# A nanobody for a recombinase catalytic domain

A protein surface that mixes charged side chains with nonpolar ones poses a chemical problem. A binder can gain by covering the greasy parts, but each charge it buries loses water and needs a new partner. The target here, a resolvase/invertase-type recombinase catalytic domain-containing protein from Pseudonocardiaceae, offers such a surface.

Target sequence: MSNLKPLAYGYLRLSPEIDDGTVRVIELKVKQHAEALGYEFATYFYEDGSGCFSAWNELLTEVQRADAHHVIVPSLDHLTSHPILRLSLLQRAQEAKVEVHELSDE

The binder is a 126-residue nanobody with three binding loops, CDR1 to CDR3, numbered sequentially rather than by an antibody scheme.

Starting sequence: QVQLQESGGGLVQAGGSLRLSCAASGGSSSRLVRAWFRQAPGKAREFAAGISPFGSEIDYEDSVKGRFTISRDNAKNTMYLQMNSLKPEDTAVYYCAAQKRLSFIGASPEELYDYWGKGTQVTVSS

Here is the predicted structure of the unmutated complex.
Amino acid sequence: MSNLKPLAYGYLRLSPEIDDGTVRVIELKVKQHAEALGYEFATYFYEDGSGCFSAWNELLTEVQRADAHHVIVPSLDHLTSHPILRLSLLQRAQEAKVEVHELSDE
Amino acid sequence: QVQLQESGGGLVQAGGSLRLSCAASGGSSSRLVRAWFRQAPGKAREFAAGISPFGSEIDYEDSVKGRFTISRDNAKNTMYLQMNSLKPEDTAVYYCAAQKRLSFIGASPEELYDYWGKGTQVTVSS
């Protein structure tokens, strides 16, 4: 039952006000992007609110466990909008040999 | 702690329909309810259908594809399983299941699920 395609994961930060329909549109775009890049889509990790990175840390643990190297985000603002913190989080991903992919520029 | 309660099971003739509900309570429970499993007499519990926290990803065990429809209403903390064209081999106890940290869709091992309902019996007669 092995899958020959590399795995990719989604990471989404949810605002408290976001409705389910909007999340579903974003999820579809993330999965379609992973598939367009040639990856097998695994699952989504969700960060609930601002200032929290527990799901990001769990995601990095899971990609290491699965020997995966790809994370799709809608934009880097889903990781953080804070520029210095963003660099630190991306360096952590790079150290875990994870490439972070954004959807198209918007 | 998430608490799960199934309802809607019963006796039905082959070719009939049932709709199962899984009510969740506690915490952010609407996002945690992921899947229906079923256990036929004398068999291991097996995955039947799964749905991602917001409904964008759905997967079915092959034997139920096209007959079963999973859905969720997060405002009501409820997951549903609409079962049409029922067959005697669908006879089983149906369980809803939830987890917090991992949401794979598909035939996920039951060991990945942290919370389980008590089950509801579905019996399909010939």

All structures and binding outcomes here come from a model's predictions, and none is measured experimentally. Each trial alters the working design, the best so far, and is compared with it.

## The three binding loops

What happens with S30D/I58T/R101L, one substitution in each loop? The model cannot place the starting nanobody reliably, so the old residues have no known partners. Predicted binding is weaker. The variant's placement is also uncertain, leaving no contacts to explain the loss.

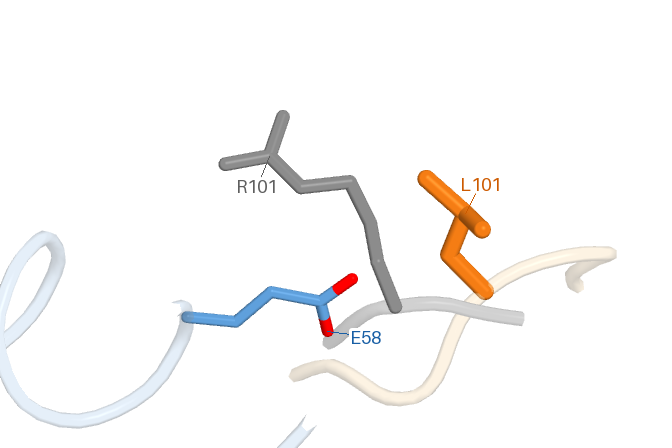
The R101L substitution near target Glu58, with the old side chain gray, the new one orange and the target blue. Here and below, any dashes link polar atoms that lie close in one sampled model; the text follows the consensus of the predictions, so the two can differ.

How does CDR2 respond to F54L/E57D? Neither Phe54 nor Glu57 has a dependable contact yet. This variant is expected to be a weaker binder. Both side chains become smaller, but with the complex still unsettled, neither can be blamed.

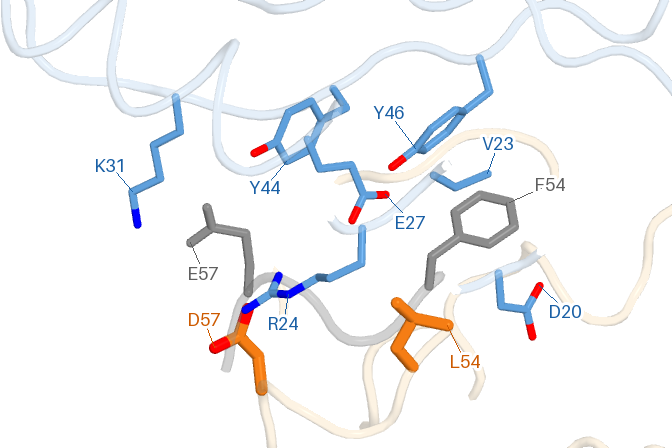
F54L/E57D with target Asp20, Val23, Arg24, Glu27, Tyr44 and Tyr46.

What about F54L/S56H/L102I, which also changes residues with no established partners? Predicted binding is again weaker, and no trustworthy arrangement emerges. F54L is shared with the previous trial, though it is never tested alone.

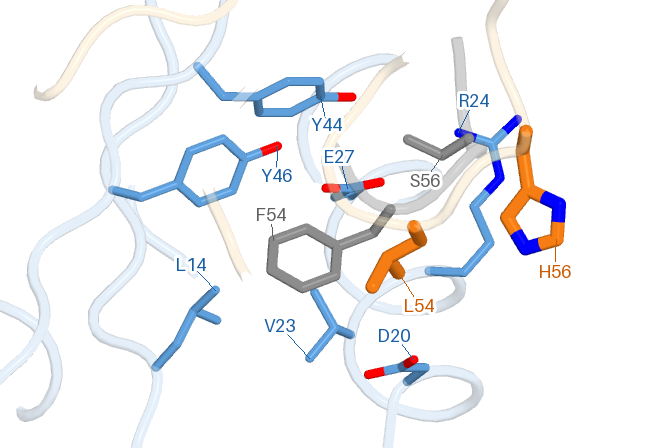
F54L and S56H beside target Leu14, Asp20, Val23, Arg24, Glu27, Tyr44 and Tyr46.

Does R34M matter, given that no contact can be assigned to Arg34 in CDR1? Predicted binding is much stronger, and this becomes the working design. The nanobody now has a defined place on the target, yet Met34 makes no consistent contact. This position usually points into a nanobody's core, so replacing a charge with a nonpolar side chain may steady the loops from beneath.

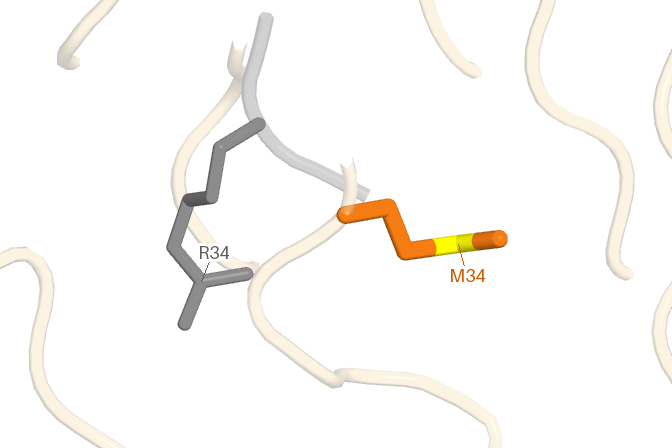
R34M, with no target residue near enough to be drawn.

## The Asp20 region and the target's strands

What follows from S30R/R101P/I105L? Ser30 has no lasting partner, Arg101 grazes target Glu58, and Ile105 rests against target Phe45. The result is expected to be a much weaker binder. The model can no longer place it reliably, so contacts cannot apportion the damage.

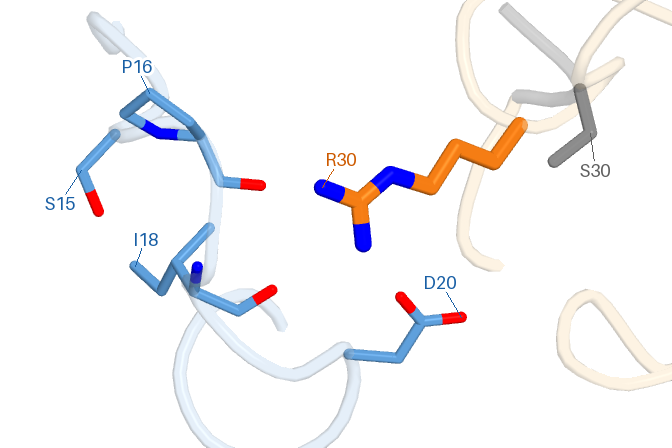
S30R overlaid on the earlier design's pose, near target Ser15, Pro16, Ile18 and Asp20.

And S30R/I105L, changing the same unengaged serine and Phe45-contacting isoleucine while keeping Arg101? Predicted binding is weaker than the working design's. Arg30 forms a salt bridge with target Asp20 and hydrogen bonds to the backbone of target Pro16 and Ile18, but Leu105 leaves Phe45. Leucine branches farther from the backbone than isoleucine, and the lost packing may outweigh the new polar contacts.

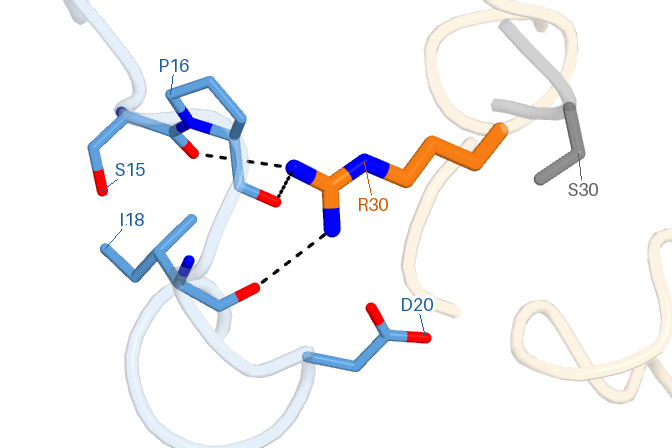
S30R with target Ser15, Pro16, Ile18 and Asp20.

How does F54E/E57T fare? Phe54 nestles among target Leu14, Asp20, Val23, Glu27 and Tyr46, while Glu57 hydrogen-bonds to target Thr43 and lies against it and Tyr44. Predicted binding is much weaker, and the placement becomes unreliable. Glu54 would put a negative charge between nonpolar groups and acids, a plausible cause, although the shorter Thr57 may contribute.

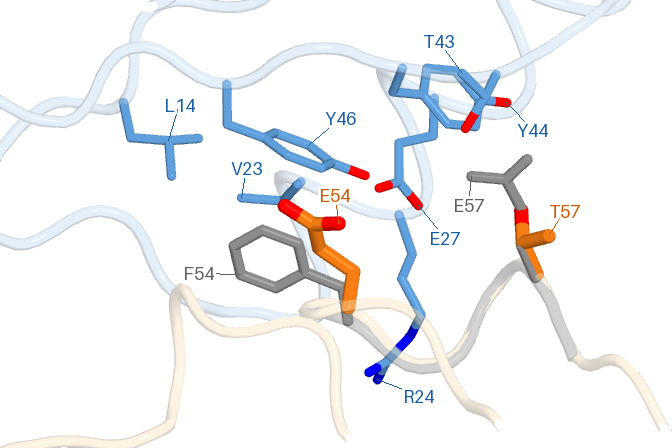
F54E/E57T overlaid on the earlier design's pose, with target Leu14, Val23, Arg24, Glu27, Thr43, Tyr44 and Tyr46.

What does Q99R/R101P/P109I do to CDR3? Of the old residues, only Arg101 reaches the target, brushing Glu58. The variant is expected to be a much stronger binder and becomes the working design. Pro101 sits against target Tyr46, while Arg99 and Ile109 make no regular contact. Leu102 trades side-chain packing on Tyr46 for target Ala55, Ile105 gains target Thr43, Phe54 gains target Arg24, and Phe104 loses a backbone hydrogen bond to Thr43.

Moving a proline probably reshapes the loop, but no single substitution can take the credit. R101P also appears in an earlier, much weaker variant, so its value may depend on its neighbours.

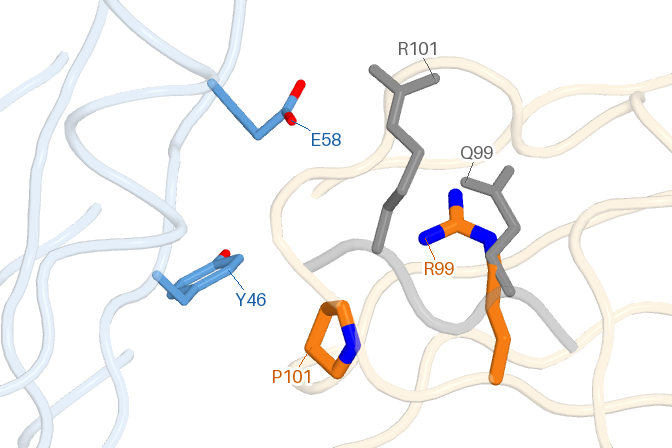
R101P and Q99R with target Tyr46 and Glu58.

Can S30R/L112K make a difference when neither old residue holds on to the target? Predicted binding is stronger, and both substitutions enter the working design. Arg30 pairs with target Asp20, while Lys112 has no stable partner there. The salt bridge is a likely contributor, this time with Ile105 retained, though an indirect effect of Lys112 cannot be excluded.

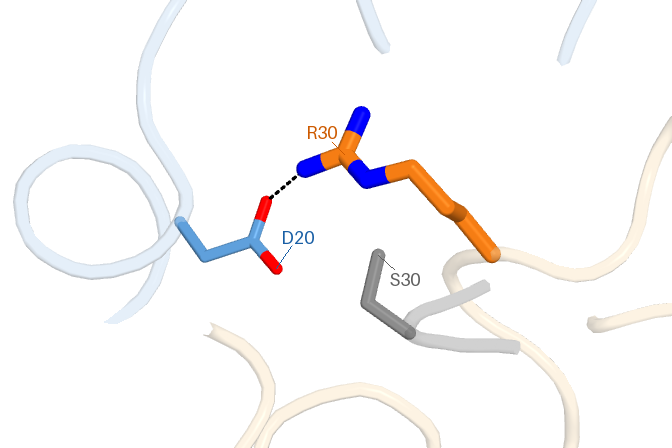
S30R and target Asp20.

What comes of S103G/F104L? Ser103 lies against target Phe45, and Phe104 only skims target Thr43 and Tyr44. Predicted binding is much weaker. Gly103 makes a backbone hydrogen bond with Tyr44, Leu104 grazes Thr43, and Leu102 gains Phe45. However, Leu102 loses its backbone bond to target Tyr46, and Arg31 loses its bond to the backbone of target Ser15. A more flexible CDR3 may be slipping along the strand.

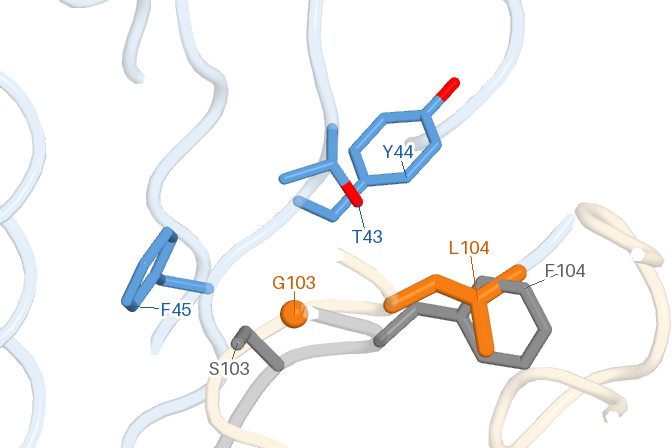
S103G/F104L with target Thr43, Tyr44 and Phe45.

## Charged residues along the helices

What is the effect of S56R/P101I? Ser56 touches target Arg24 and hydrogen-bonds to target Glu27, while Pro101 contacts target Tyr46. This is expected to be a weaker binder. Arg56 forms a salt bridge with Glu27, bonds to the backbone of Arg24 and reaches target Leu28 and Tyr44, but it also brings its positive charge close to Arg24's. Ile101 keeps the Tyr46 contact without proline's rigidity. Either repulsion or a looser loop could account for the loss.

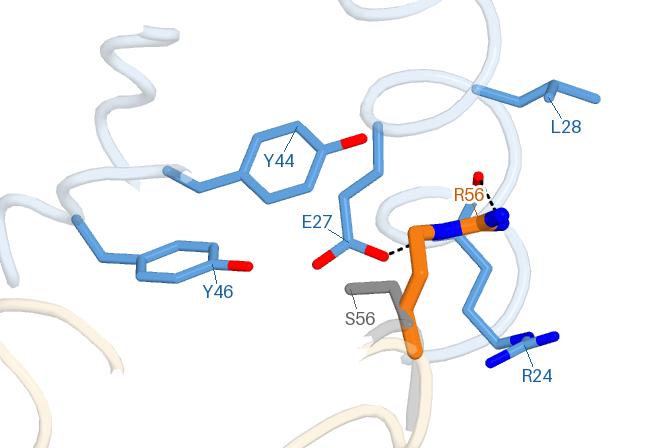
S56R among target Arg24, Glu27, Leu28, Tyr44 and Tyr46.

How does R31H compare? Arg31 forms a salt bridge with target Asp20 and hydrogen bonds to the backbone of target Ser15 and Ile18. Predicted binding is weaker. His31 keeps only a hydrogen bond to Asp20, although Arg30 picks up the backbone of target Pro16. Shorter and mostly uncharged, histidine probably cannot serve both the acid and the loop as arginine does.

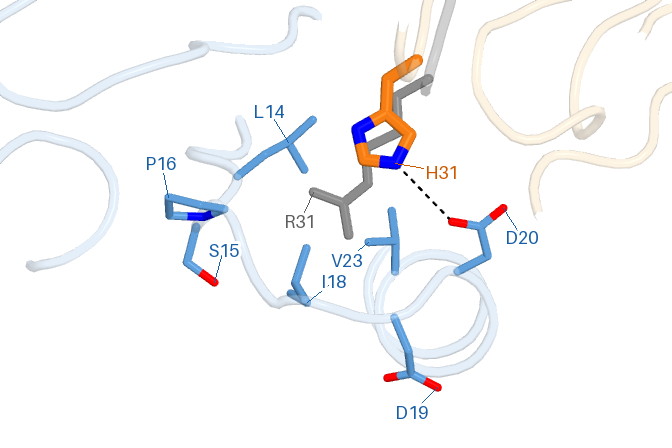
R31H beside target Leu14, Ser15, Pro16, Ile18, Asp19, Asp20 and Val23.

What does L102K bring? Leu102 pairs its backbone with that of target Tyr46 and leans on target Ala55 and Glu58. Predicted binding is essentially unchanged, and the working design keeps leucine. Lys102 preserves these contacts, reaches target Ser54 and adds a salt bridge with Glu58. The new attraction may only repay the cost of restraining lysine and stripping away its water.

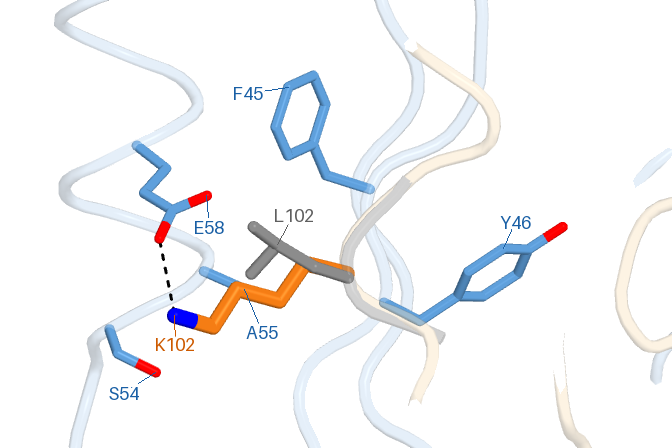
L102K with target Phe45, Tyr46, Ser54, Ala55 and Glu58.

What about R31H/F104H, changing both the arginine that holds target Asp20 and its loop, and the phenylalanine that skims target Thr43 and Tyr44? Predicted binding is much weaker. His31 turns to target Asp48, and His104 has no persistent contact. Arg30 gains the backbone of target Ile18, but Ser56 loses its packing against target Arg24, as does Glu57 against Thr43 and Tyr44. The drop exceeds that of R31H alone, suggesting that Phe104 supports the interface more than its light contact implies.

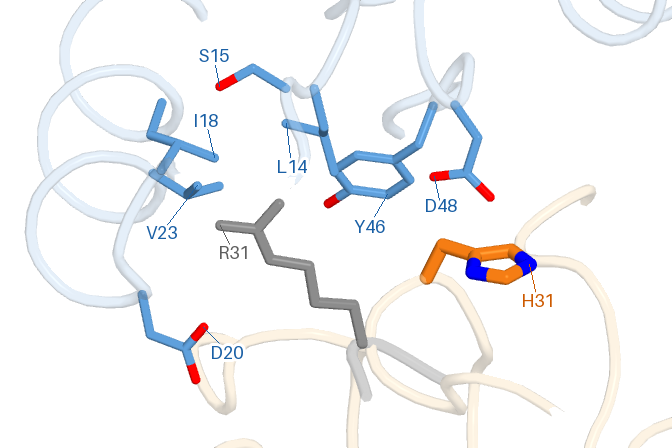
R31H with target Leu14, Ser15, Ile18, Asp20, Val23, Tyr46 and Asp48.

## CDR2 and the neighbouring CDR3 residues

Where does F54W/F104G/I105L lead? Phe54 occupies the patch around target Leu14, Val23 and Tyr46, Phe104 brushes target Thr43 and Tyr44, and Ile105 contacts target Thr43, Phe45 and Glu62. The variant is expected to be a much weaker binder. Trp54 hydrogen-bonds to target Asp20 and touches target Arg24 but loses target Glu27. Gly104 bonds to the backbone of Tyr44, while Leu105 only grazes Thr43. Pro53 also leaves Tyr46, and Ser56 no longer packs against Arg24. Lost packing in both loops probably outweighs the added hydrogen bonds.

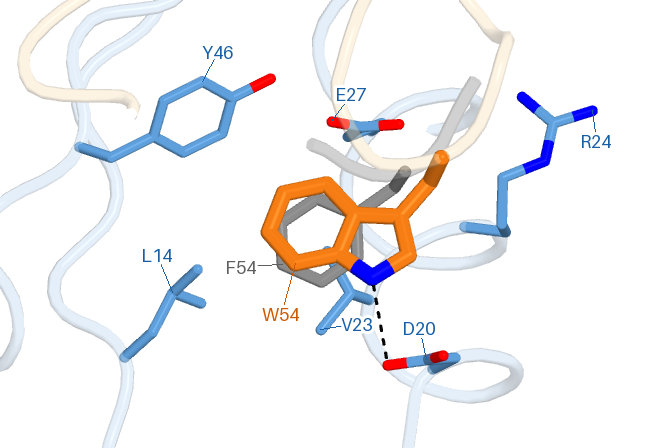
F54W among target Leu14, Asp20, Val23, Arg24, Glu27 and Tyr46.

Does I58T matter on its own, when Ile58 has no regular target contact? Predicted binding stays about the same, and the substitution is not carried forward. Thr58 is likewise unengaged, which suggests that this position has little say in the interface.

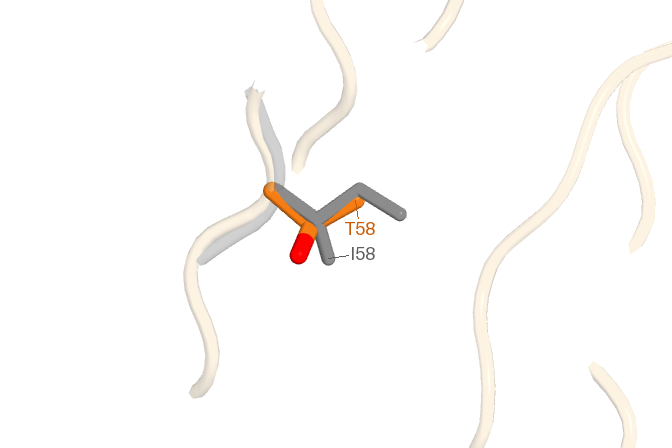
I58T, with no target residue close enough to appear.

What does the added hydroxyl of F54Y do? Phe54 sits among target Leu14, Asp20, Val23, Glu27 and Tyr46. Predicted binding is weaker. Tyr54 loses Glu27 and makes no hydrogen bond to the target, although Arg31 gains one to the backbone of target Pro16. The hydroxyl may shift the ring or give up water without finding a partner.

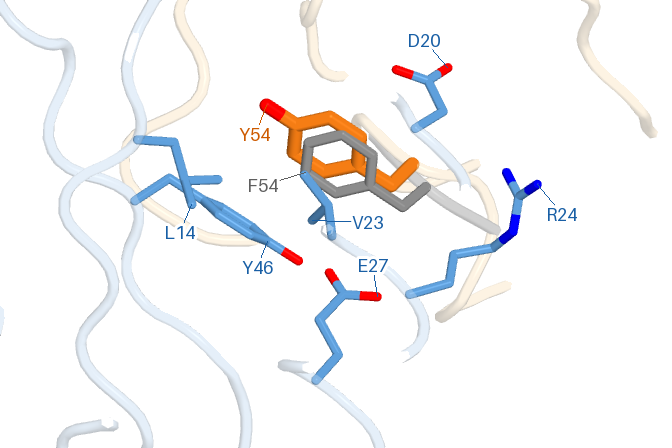
F54Y among target Leu14, Asp20, Val23, Arg24, Glu27 and Tyr46.

How does S56Q/F104W turn out? Ser56 contacts target Arg24 and hydrogen-bonds to target Glu27, while Phe104 lightly touches target Thr43 and Tyr44. This is expected to be a weaker binder. Gln56 bonds to the backbone of Arg24 and rests against Glu27 without the serine's hydrogen bond. Trp104 adds no contact, and Glu57 loses Tyr44. The extra bulk may disturb CDR2, though the two substitutions cannot be separated.

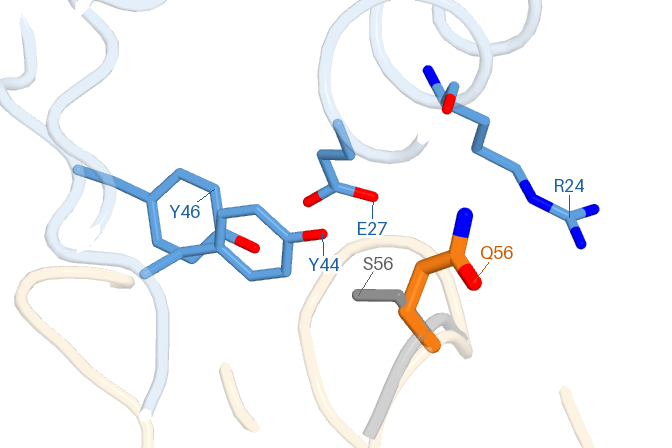
S56Q with target Arg24, Glu27, Tyr44 and Tyr46.

## The interface as a whole

The best design carries S30R/R34M/Q99R/R101P/P109I/L112K. Its predicted binding is much stronger than the starting nanobody's, and the model is confident of its interface.

Final sequence: QVQLQESGGGLVQAGGSLRLSCAASGGSSRRLVMAWFRQAPGKAREFAAGISPFGSEIDYEDSVKGRFTISRDNAKNTMYLQMNSLKPEDTAVYYCAARKPLSFIGASIEEKYDYWGKGTQVTVSS

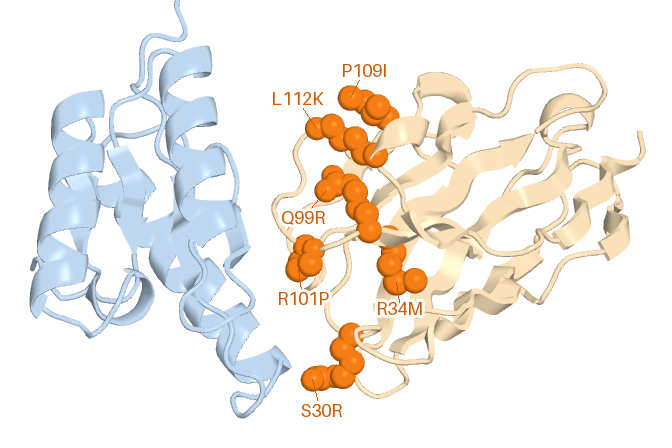
The final complex, with the target pale blue, the binder pale orange and side chains that differ from the start as orange spheres.

The predictions favor positive charge facing target Asp20, supplied by binder Arg31 and probably aided by Arg30, with framework Asn74 adding a hydrogen bond. Binder position 54 suits a plain phenyl ring against target Leu14, Val23 and Tyr46. Beside it, the small Ser56 bonds to target Glu27, and Glu57 to target Thr43.

Along the target's strand, binder Pro53 and Pro101 cover Tyr46, and position 102 pairs with its backbone, accepting leucine or lysine. Binder Ser103 and Ile105 meet target Phe45. Away from the contacts, the predictions favor methionine over arginine at binder position 34.

They disfavor histidine at 31 and tyrosine at 54. Less certainly, since these changes come only in combinations, they argue against an acid at 54, bulk at 56, glycine at 103, leucine at 105 and replacing Phe104. A new salt bridge or hydrogen bond is not enough to strengthen predicted binding, especially when existing packing is lost.